Engineer: The target is a heat-shock protein from Alphaproteobacteria, possibly a single domain of it: MKVFHVSIISKKTLSANHNRLDKWLWHARFFRTRGLAQQLCKKQIIRVNGVRVIKANTTIKKDDILTFPKGNKIIVIKIIEIPKTRLSAKNSISLFEEVKL

The starting nanobody, numbered sequentially along its chain, is: QVQLQESGGGLVQAGGSLRLSCTASGRTFSTNAMGWFRQAPGKEREFVATVTAFIGMTDYADSVKGRFTISRDNAKNTVYLQMNSLKPEDTAVYYCAAKDRRYRNYLNPSYYWGQGTQVTVSS

Predicted structure:
């Protein structure tokens, strides 16, 4: 197998619905609805690994660092897990780790 | 090397209130998410509430939402559970938990556990 086949498979697998930033923010319970998460992504105030996000369907991966404002604080978190379905309240906190500034 | 010590349990009539406290010794948990779980006789330990370290986000089991409030005081290395409108179904041993941040990145998180405190709600 050459790089071409691996690249194609990786893109299709990684770009599936469950890898979206807006969906993940909703799964992690930062926003009550996916619509609110999508609106915040479109305001271009979220950074992924320091790079400002312009699309709500931005693909994220494990160990990505998200930075965004919430209230009077700047939230910095590391993505630990990307679930395929929305988890219960008890499990959603395990989706990320807080990073102290 | 870490100990979580719960206090504030006891016997209370239905409709009453209790406030549980959990203080860590041997280390601080100011960077850890904290929570409460409970176990009734003959049942599995179940989630009650959690609070994040810096953001202050809270979450609750559906069975206690609106009646219980979790909070934390990082300066005192203490987490609290205010339990209001208690029901006989809330009778259980309540355990304080601190999320283990070492090498735990799975759907099944690991916790440091306290020894538990008994809460009994009479009819």
């Amino acid at each position: 197998m050459k790089v071409f086949h691996v690249s194609i498979i990786s893109k299709k697998t990684l770009s599936a619905n469950h890898n979206r930033l807006d969906k993940w923010l909703w799964h992690a319970r930062f926003f009550r609805t996916r619509g609110l998460a999508q609106q915040l992504c479109k305001k271009q105030i979220i950074r992924v690994n320091g790079v400002r996000v312009i699309k709500a369907n931005t693909t994220i991966k494990k160990d990505d660092i998200l930075t965004f404002p919430k209230g009077n604080k700047i939230i910095v978190i590391k993505i630990i897990e990307i679930p395929k379905t929305r988890l219960s309240a008890k499990n959603s906190i395990s989706l990320f780790e807080e990073v102290k500034l | 090397q870490v100990q979580l010590q719960e206090s504030g349990g006891g016997l209370v009539q239905a409709g009453g209130s209790l406030r549980l406290s959990c203080t860590a010794s041997g280390r601080t948990f100011s960077t850890n998410a904290m929570g409460w779980f409970r176990q009734a006789p003959g049942k599995e330990r179940e989630f009650v509430a959690t609070v994040t370290a810096f953001i202050g986000m809270t979450d609750y089991a559906d069975s206690v939402k609106g009646r219980f409030t979790i909070s934390r005081d990082n300066a005192k290395n203490t987490v609290y559970l205010q339990m209001n409108s208690l029901k006989p179904e809330d009778t259980a041993v309540y355990y304080c938990a601190a999320k283990d941040r070492r090498y735990r990145n799975y759907l099944n998180p690991s916790y440091y556990w306290g020894q538990g405190t008994q809460v009994t709600v009479s009819s």

Analyst: Nothing here is measured; all structures and outcomes come from a prediction model.

Engineer: Does Ala33Tyr, in the binder's CDR1, retain, exceed or fall short of the starting design's predicted binding?

Analyst: It falls short. Ala33 rests against Ile93 in a target helix, and with tyrosine the model cannot place the binder reliably. The ring may be too large for that gap.

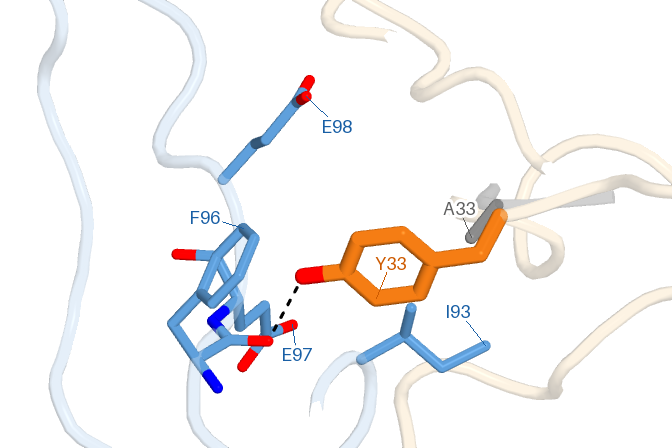
Ala33Tyr near the target's Ile93 and Phe96, with the old side chain gray, the new one orange and target residues blue. Only one of the repeated predictions is pictured each time, with dashes for its possible hydrogen bonds; the discussion ignores those that don't recur across predictions.

Engineer: Is predicted binding enhanced by Arg101Thr in CDR3?

Analyst: No, diminished. Arg101 only grazes the target's Glu97 and Glu98, yet the candidate has no dependable pose. Losing a positive charge near those acids may matter.

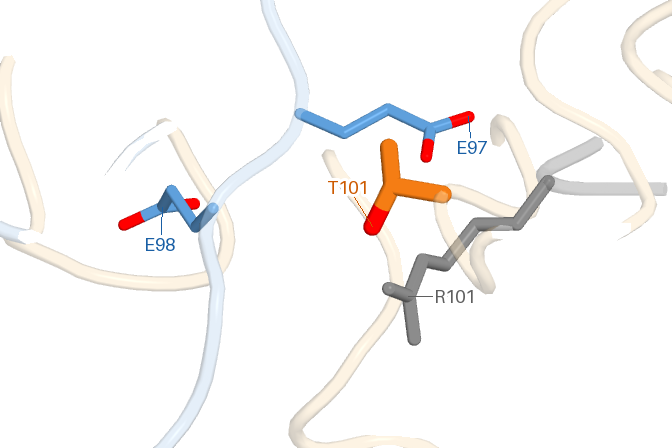
Arg101Thr laid onto the earlier pose, with the target's Glu97 and Glu98.

Engineer: Is Asp59Arg, in CDR2, predicted to bind more strongly?

Analyst: Yes, and it becomes the incumbent. Aspartate forms a salt bridge with the target's Arg29 and touches Ala89. Arginine gives up that bridge, but lies along Arg29 and Ala89 and hydrogen-bonds to Ser92 and the Ala28 backbone. Its reach and hydrogen-bond donors seem to outweigh the charge pairing. The binder's Thr52 and Met57 also engage target Glu98, although its Ala33 leaves Ile93 and its Lys65 nears the like-charged Arg29.

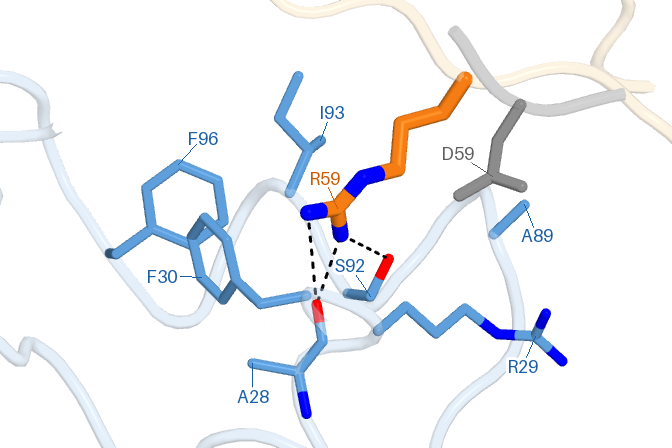
Asp59Arg with the target's Ala28, Arg29, Ala89 and Ser92.

Engineer: Up, down or flat: predicted binding after Phe54Val in CDR2?

Analyst: Flat, so the incumbent stays. Either residue leans on the target's Glu98 and Lys100 and makes a backbone hydrogen bond to Glu98. The ring appears dispensable.

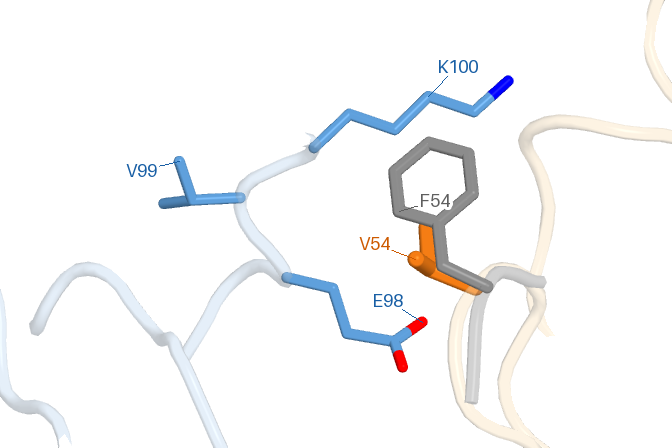
Phe54Val beside the target's Glu98, Val99 and Lys100.

Engineer: How does Gly56Trp, in the same loop, compare with the incumbent?

Analyst: Its predicted binding falls short. Gly56 only brushes the target's Lys73 and Glu98, and tryptophan leaves the complex uncertain. The contacts don't explain this, though the loop may need glycine's backbone freedom.

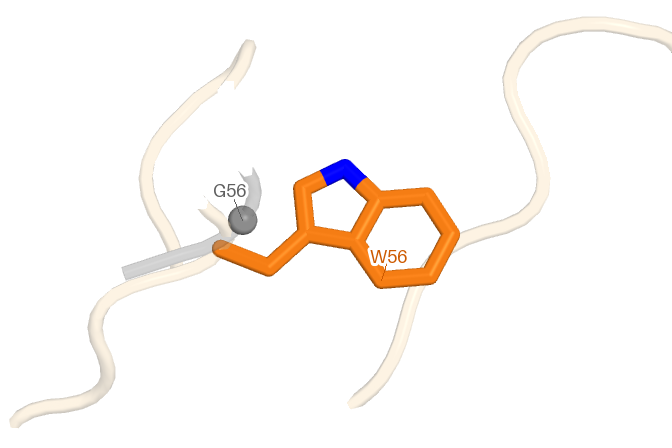
Gly56Trp, with no target residue close enough to be drawn.

Engineer: Does Thr52Ala, also in CDR2, enhance modelled binding?

Analyst: No, it is greatly diminished. Thr52 touches the target's Ile93 and Glu98 and hydrogen-bonds to the latter. Alanine yields no trustworthy pose, plausibly because it lacks both the hydroxyl and the branched shape.

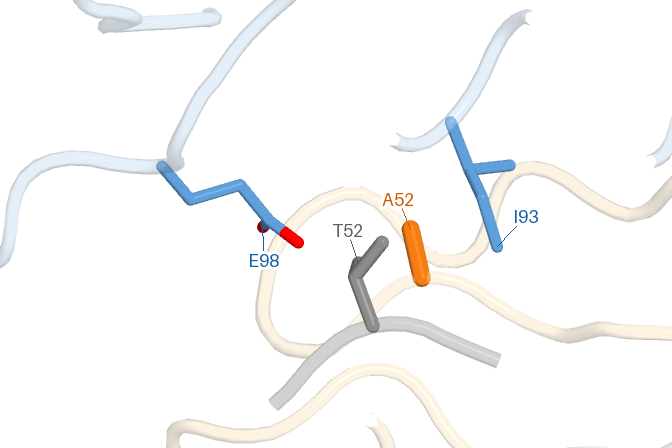
Thr52Ala with the target's Ile93 and Glu98.

Engineer: Is Phe54Tyr expected to bind more strongly?

Analyst: No, it appears comparable and is not kept. The backbone bond to target Glu98 and the contacts with Glu98 and Lys100 persist, and the hydroxyl adds no new bond. As with valine, the main chain seems to matter more than the side chain.

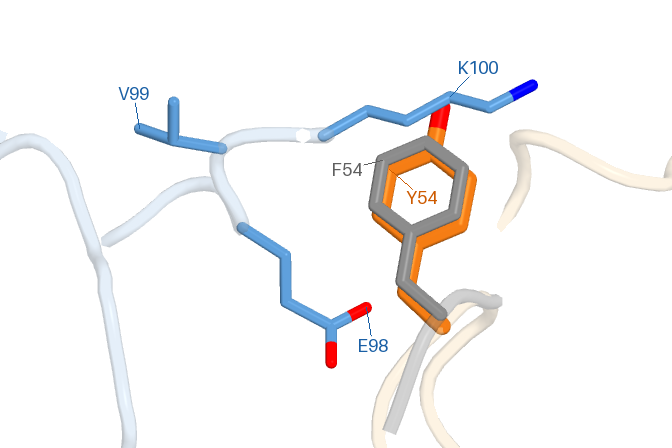
Phe54Tyr beside the target's Glu98, Val99 and Lys100.

Engineer: Which way does predicted binding go after Arg104Tyr in CDR3?

Analyst: It stays flat, leaving the incumbent in place. Arg104 touches the target's Ile80 and forms a salt bridge with Glu97, but sits near the positive Lys78. Tyrosine keeps the Ile80 contact, lies against Glu97 with a hydrogen bond and removes the repulsion. Gains and losses may cancel.

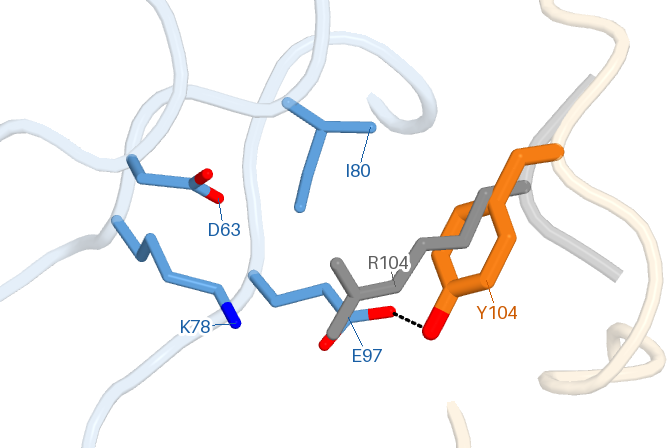
Arg104Tyr among the target's Lys78, Ile80 and Glu97.

Engineer: Does Ile55Phe, in CDR2, retain, exceed or fall short of the incumbent's computed binding?

Analyst: It exceeds it by a wide margin and takes over. Isoleucine touches the target's Ile75 and makes backbone hydrogen bonds to Lys73 and Glu98. Phenylalanine keeps these and spreads onto Val76 and Glu98. The broad ring probably covers this partly hydrophobic strand surface better, even though binder Thr52 loses touch with Ile93.

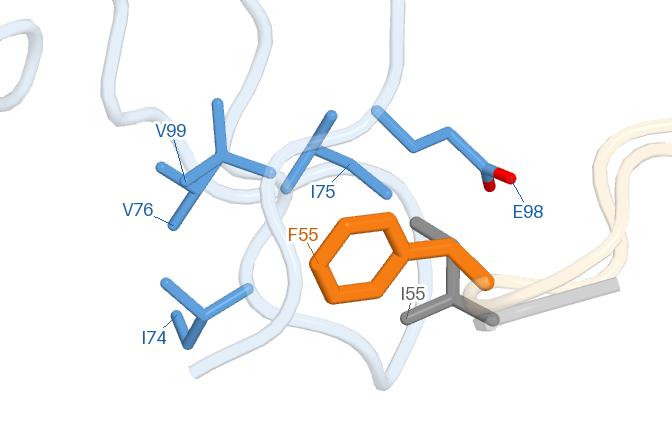
Ile55Phe against the target's Ile75, Val76 and Glu98.

Engineer: Is predicted binding enhanced by Tyr106Asn in CDR3?

Analyst: No, diminished. Tyr106 nestles among the target's Glu81, Leu87, Ser94 and Leu95, whereas asparagine just skims Ser94. The binder's Leu107 picks up Glu81, but that apparently cannot replace a ring against the leucines.

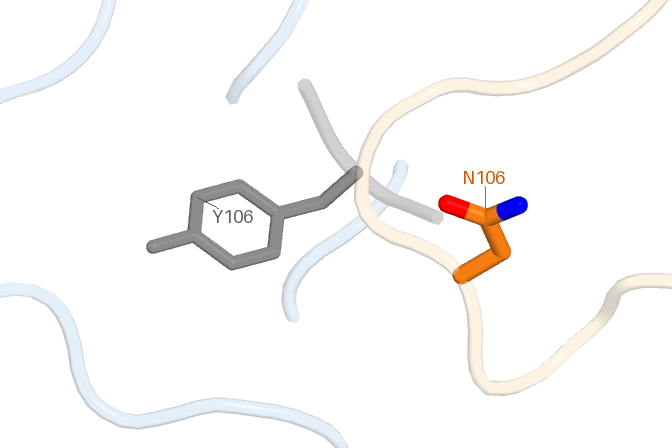
Tyr106Asn with the old binder laid onto the new pose and no target residue close enough to be drawn.

Engineer: Is Tyr106Leu predicted to bind more strongly?

Analyst: No, far more weakly. Tyrosine's contacts from target Glu81 to Leu95 give way to a complex the model cannot settle. Hydrophobicity alone seems insufficient, and the site may need a long, flat aromatic side chain.

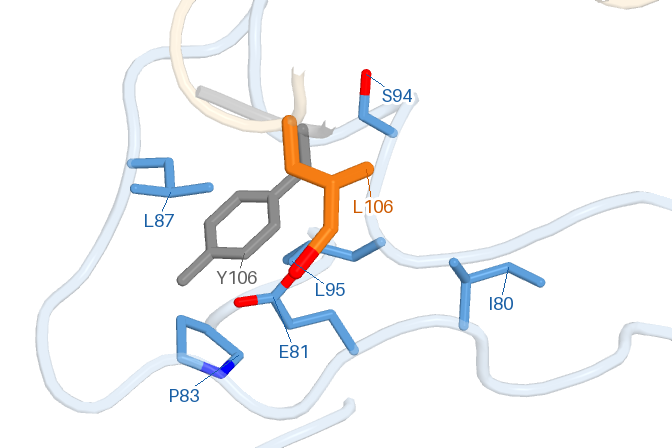
Tyr106Leu with the target's Glu81, Leu87, Ser94 and Leu95.

Engineer: Up, down or flat: modelled binding after Phe55Gly?

Analyst: Down. Glycine keeps the backbone bond to target Glu98 but loses the one to Lys73, along with the ring's contacts on Ile75, Val76 and Glu98. Nearby contacts shift: binder Gly56 gains a backbone bond to Glu98 while Ala53 loses its own. The drop fits the idea that side-chain coverage counts here.

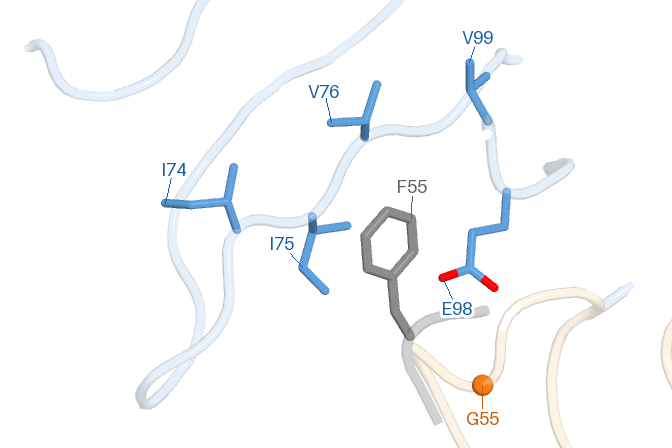
Phe55Gly with the target's Ile75, Val76 and Glu98.

Engineer: Where does Tyr111Leu, in CDR3, stand against the incumbent?

Analyst: Its predicted binding falls far short. Tyr111 makes only glancing contact with the target's Lys90, and leucine has no consistent partner on the target. So small a change in contact doesn't explain the drop; perhaps tyrosine supports the shape of CDR3.

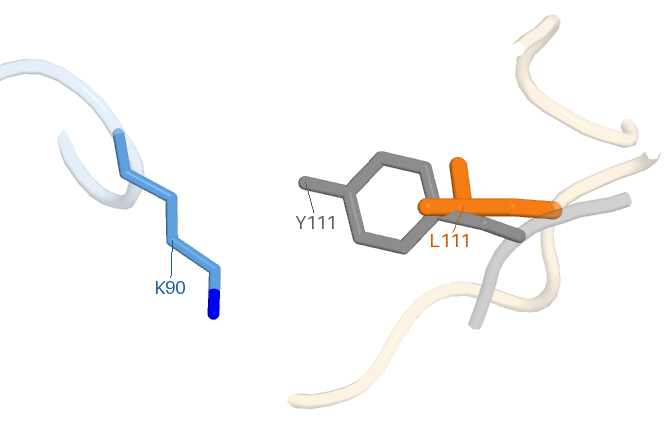
Tyr111Leu near the target's Lys90.

Engineer: Does Tyr106Asp enhance computed binding?

Analyst: No, it is sharply diminished, with no credible pose. A short acid would replace the ring beside the target's Leu87, Leu95 and negatively charged Glu81. Charge may aggravate matters, but the missing aromatic ring is what asparagine, leucine and aspartate share.

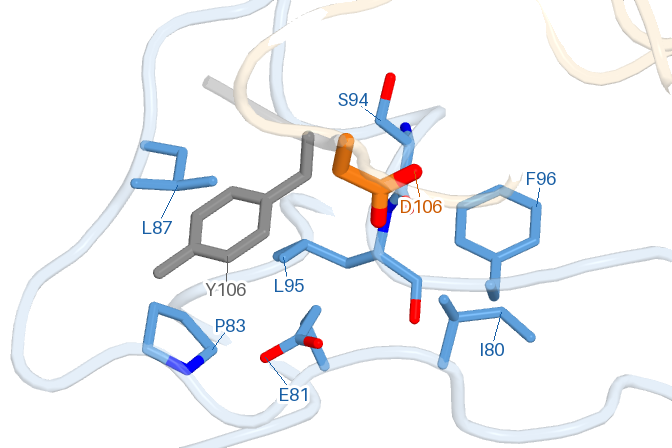
Tyr106Asp laid onto the earlier pose, with the target's Glu81, Leu87, Ser94 and Leu95.

Engineer: Is Thr52Asp expected to bind more strongly?

Analyst: No, much more weakly, and its placement is unresolved. Threonine touches and hydrogen-bonds to the target's Glu98, where aspartate would set acid against acid. Together with alanine, this suggests a need for a small, neutral hydrogen-bond donor.

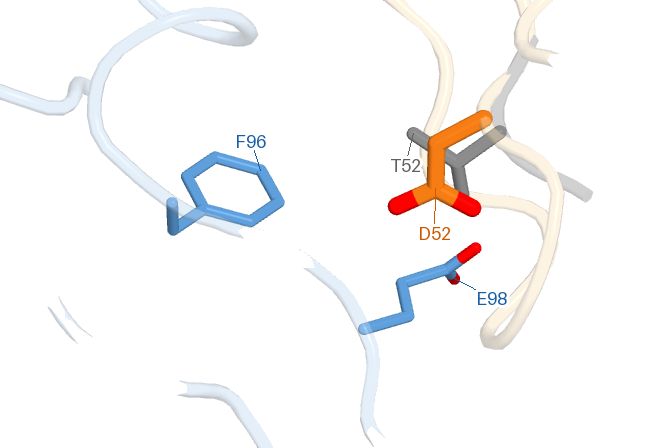
Thr52Asp laid onto the earlier pose, with the target's Phe96 and Glu98.

Engineer: Up, down or flat: predicted binding after Arg104Asn?

Analyst: Up, making it the new incumbent. The salt bridge to target Glu97 goes, as does the repulsion from Lys78. Asparagine only lightly meets Ile80, Ser94 and Glu97, while binder Thr52 regains Ile93. Tyrosine also removed the charge, without benefit in an earlier incumbent, so smaller size may contribute. The contacts don't settle it.

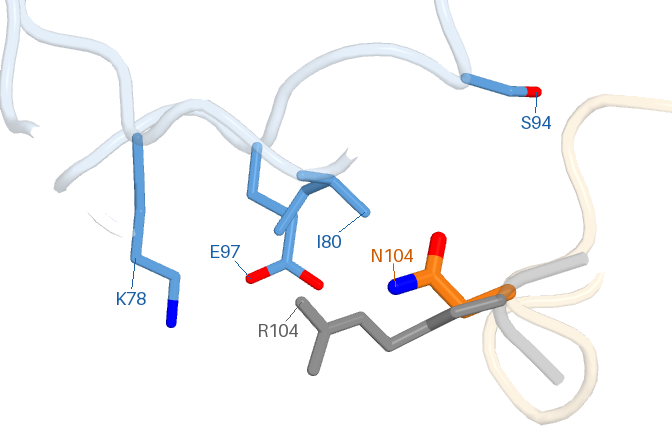
Arg104Asn among the target's Lys78, Ile80, Ser94 and Glu97.

Engineer: Does Lys99Tyr, in CDR3, retain, exceed or fall short of the incumbent's predicted binding?

Analyst: It retains it, and the incumbent stands. Lysine lies against the target's Ile93 and Ser94 and hydrogen-bonds to Ser94. Tyrosine keeps only the Ser94 packing, and binder Thr52 slips off Ile93. Lysine's hydrogen bond therefore looks inessential.

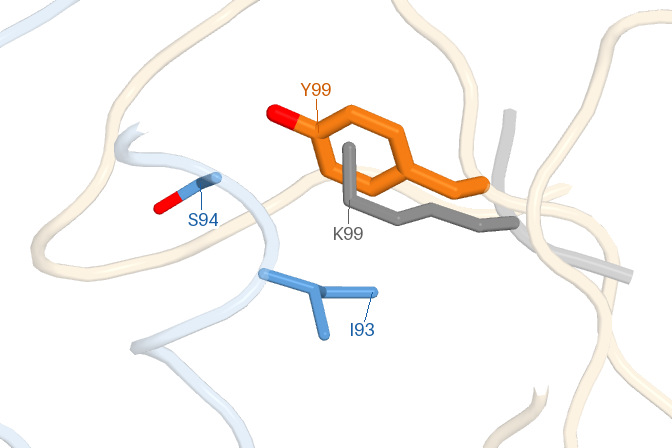
Lys99Tyr beside the target's Ile93 and Ser94.

Engineer: Is modelled binding enhanced by Arg59Asp?

Analyst: No, greatly diminished. Aspartate restores the salt bridge with target Arg29 and still touches Ala89, but forfeits arginine's hydrogen bonds to Ser92 and the backbones of Ala28 and Arg29. Binder Thr52 also loses Ile93. This reversal supports the inference that those hydrogen bonds are worth more than the charge pair.

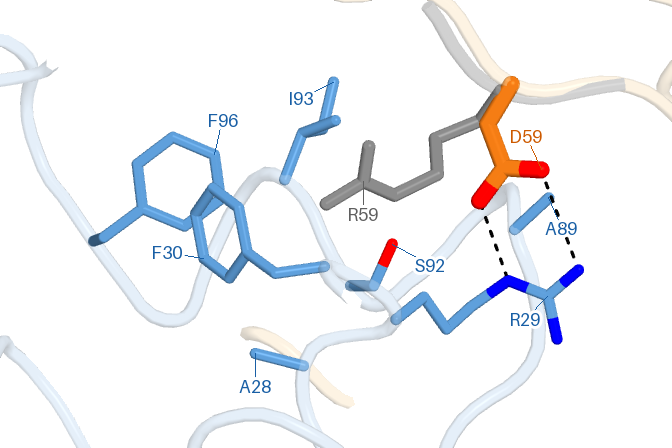
Arg59Asp with the target's Ala28, Arg29, Ala89 and Ser92.

Engineer: Which design is best overall?

Analyst: The one carrying Ile55Phe/Asp59Arg/Arg104Asn. It is predicted to bind far better than the start, with moderate confidence in the interface. Its sequence is: QVQLQESGGGLVQAGGSLRLSCTASGRTFSTNAMGWFRQAPGKEREFVATVTAFFGMTRYADSVKGRFTISRDNAKNTVYLQMNSLKPEDTAVYYCAAKDRRYNNYLNPSYYWGQGTQVTVSS

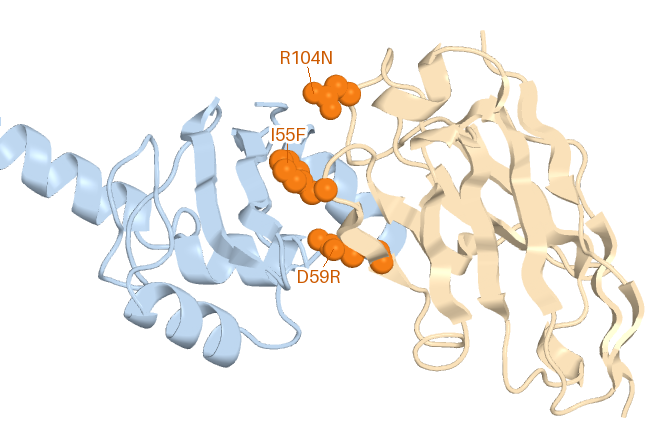
The final complex, with the target pale blue, the binder pale orange and side chains that differ from the start as orange spheres.

Engineer: What does this target want from a binder?

Analyst: The predictions favor a CDR2 whose backbone, at binder positions 53 to 55, hydrogen-bonds to the target's Glu98. They favor threonine at 52 for that same acid, an aromatic ring at 55 over Ile75 and Val76, and arginine at 59 reaching Ser92 and the backbone around Arg29. In CDR3 they favor tyrosine at 106 against Leu87 and Leu95, and small, neutral asparagine at 104. The binder's Phe37, Phe47, Thr50 and Met57 add contact around the target's Ala89, Lys90, Ile93 and Phe96, but are untested.

Positions 54 and 99 tolerate the substitutions tried. The predictions argue against bulky rings at 33 and 56, acids at 52, 59 and 106, and stripping away the side chain at 55. They also favor keeping Arg101 and Tyr111, however little those residues touch the target.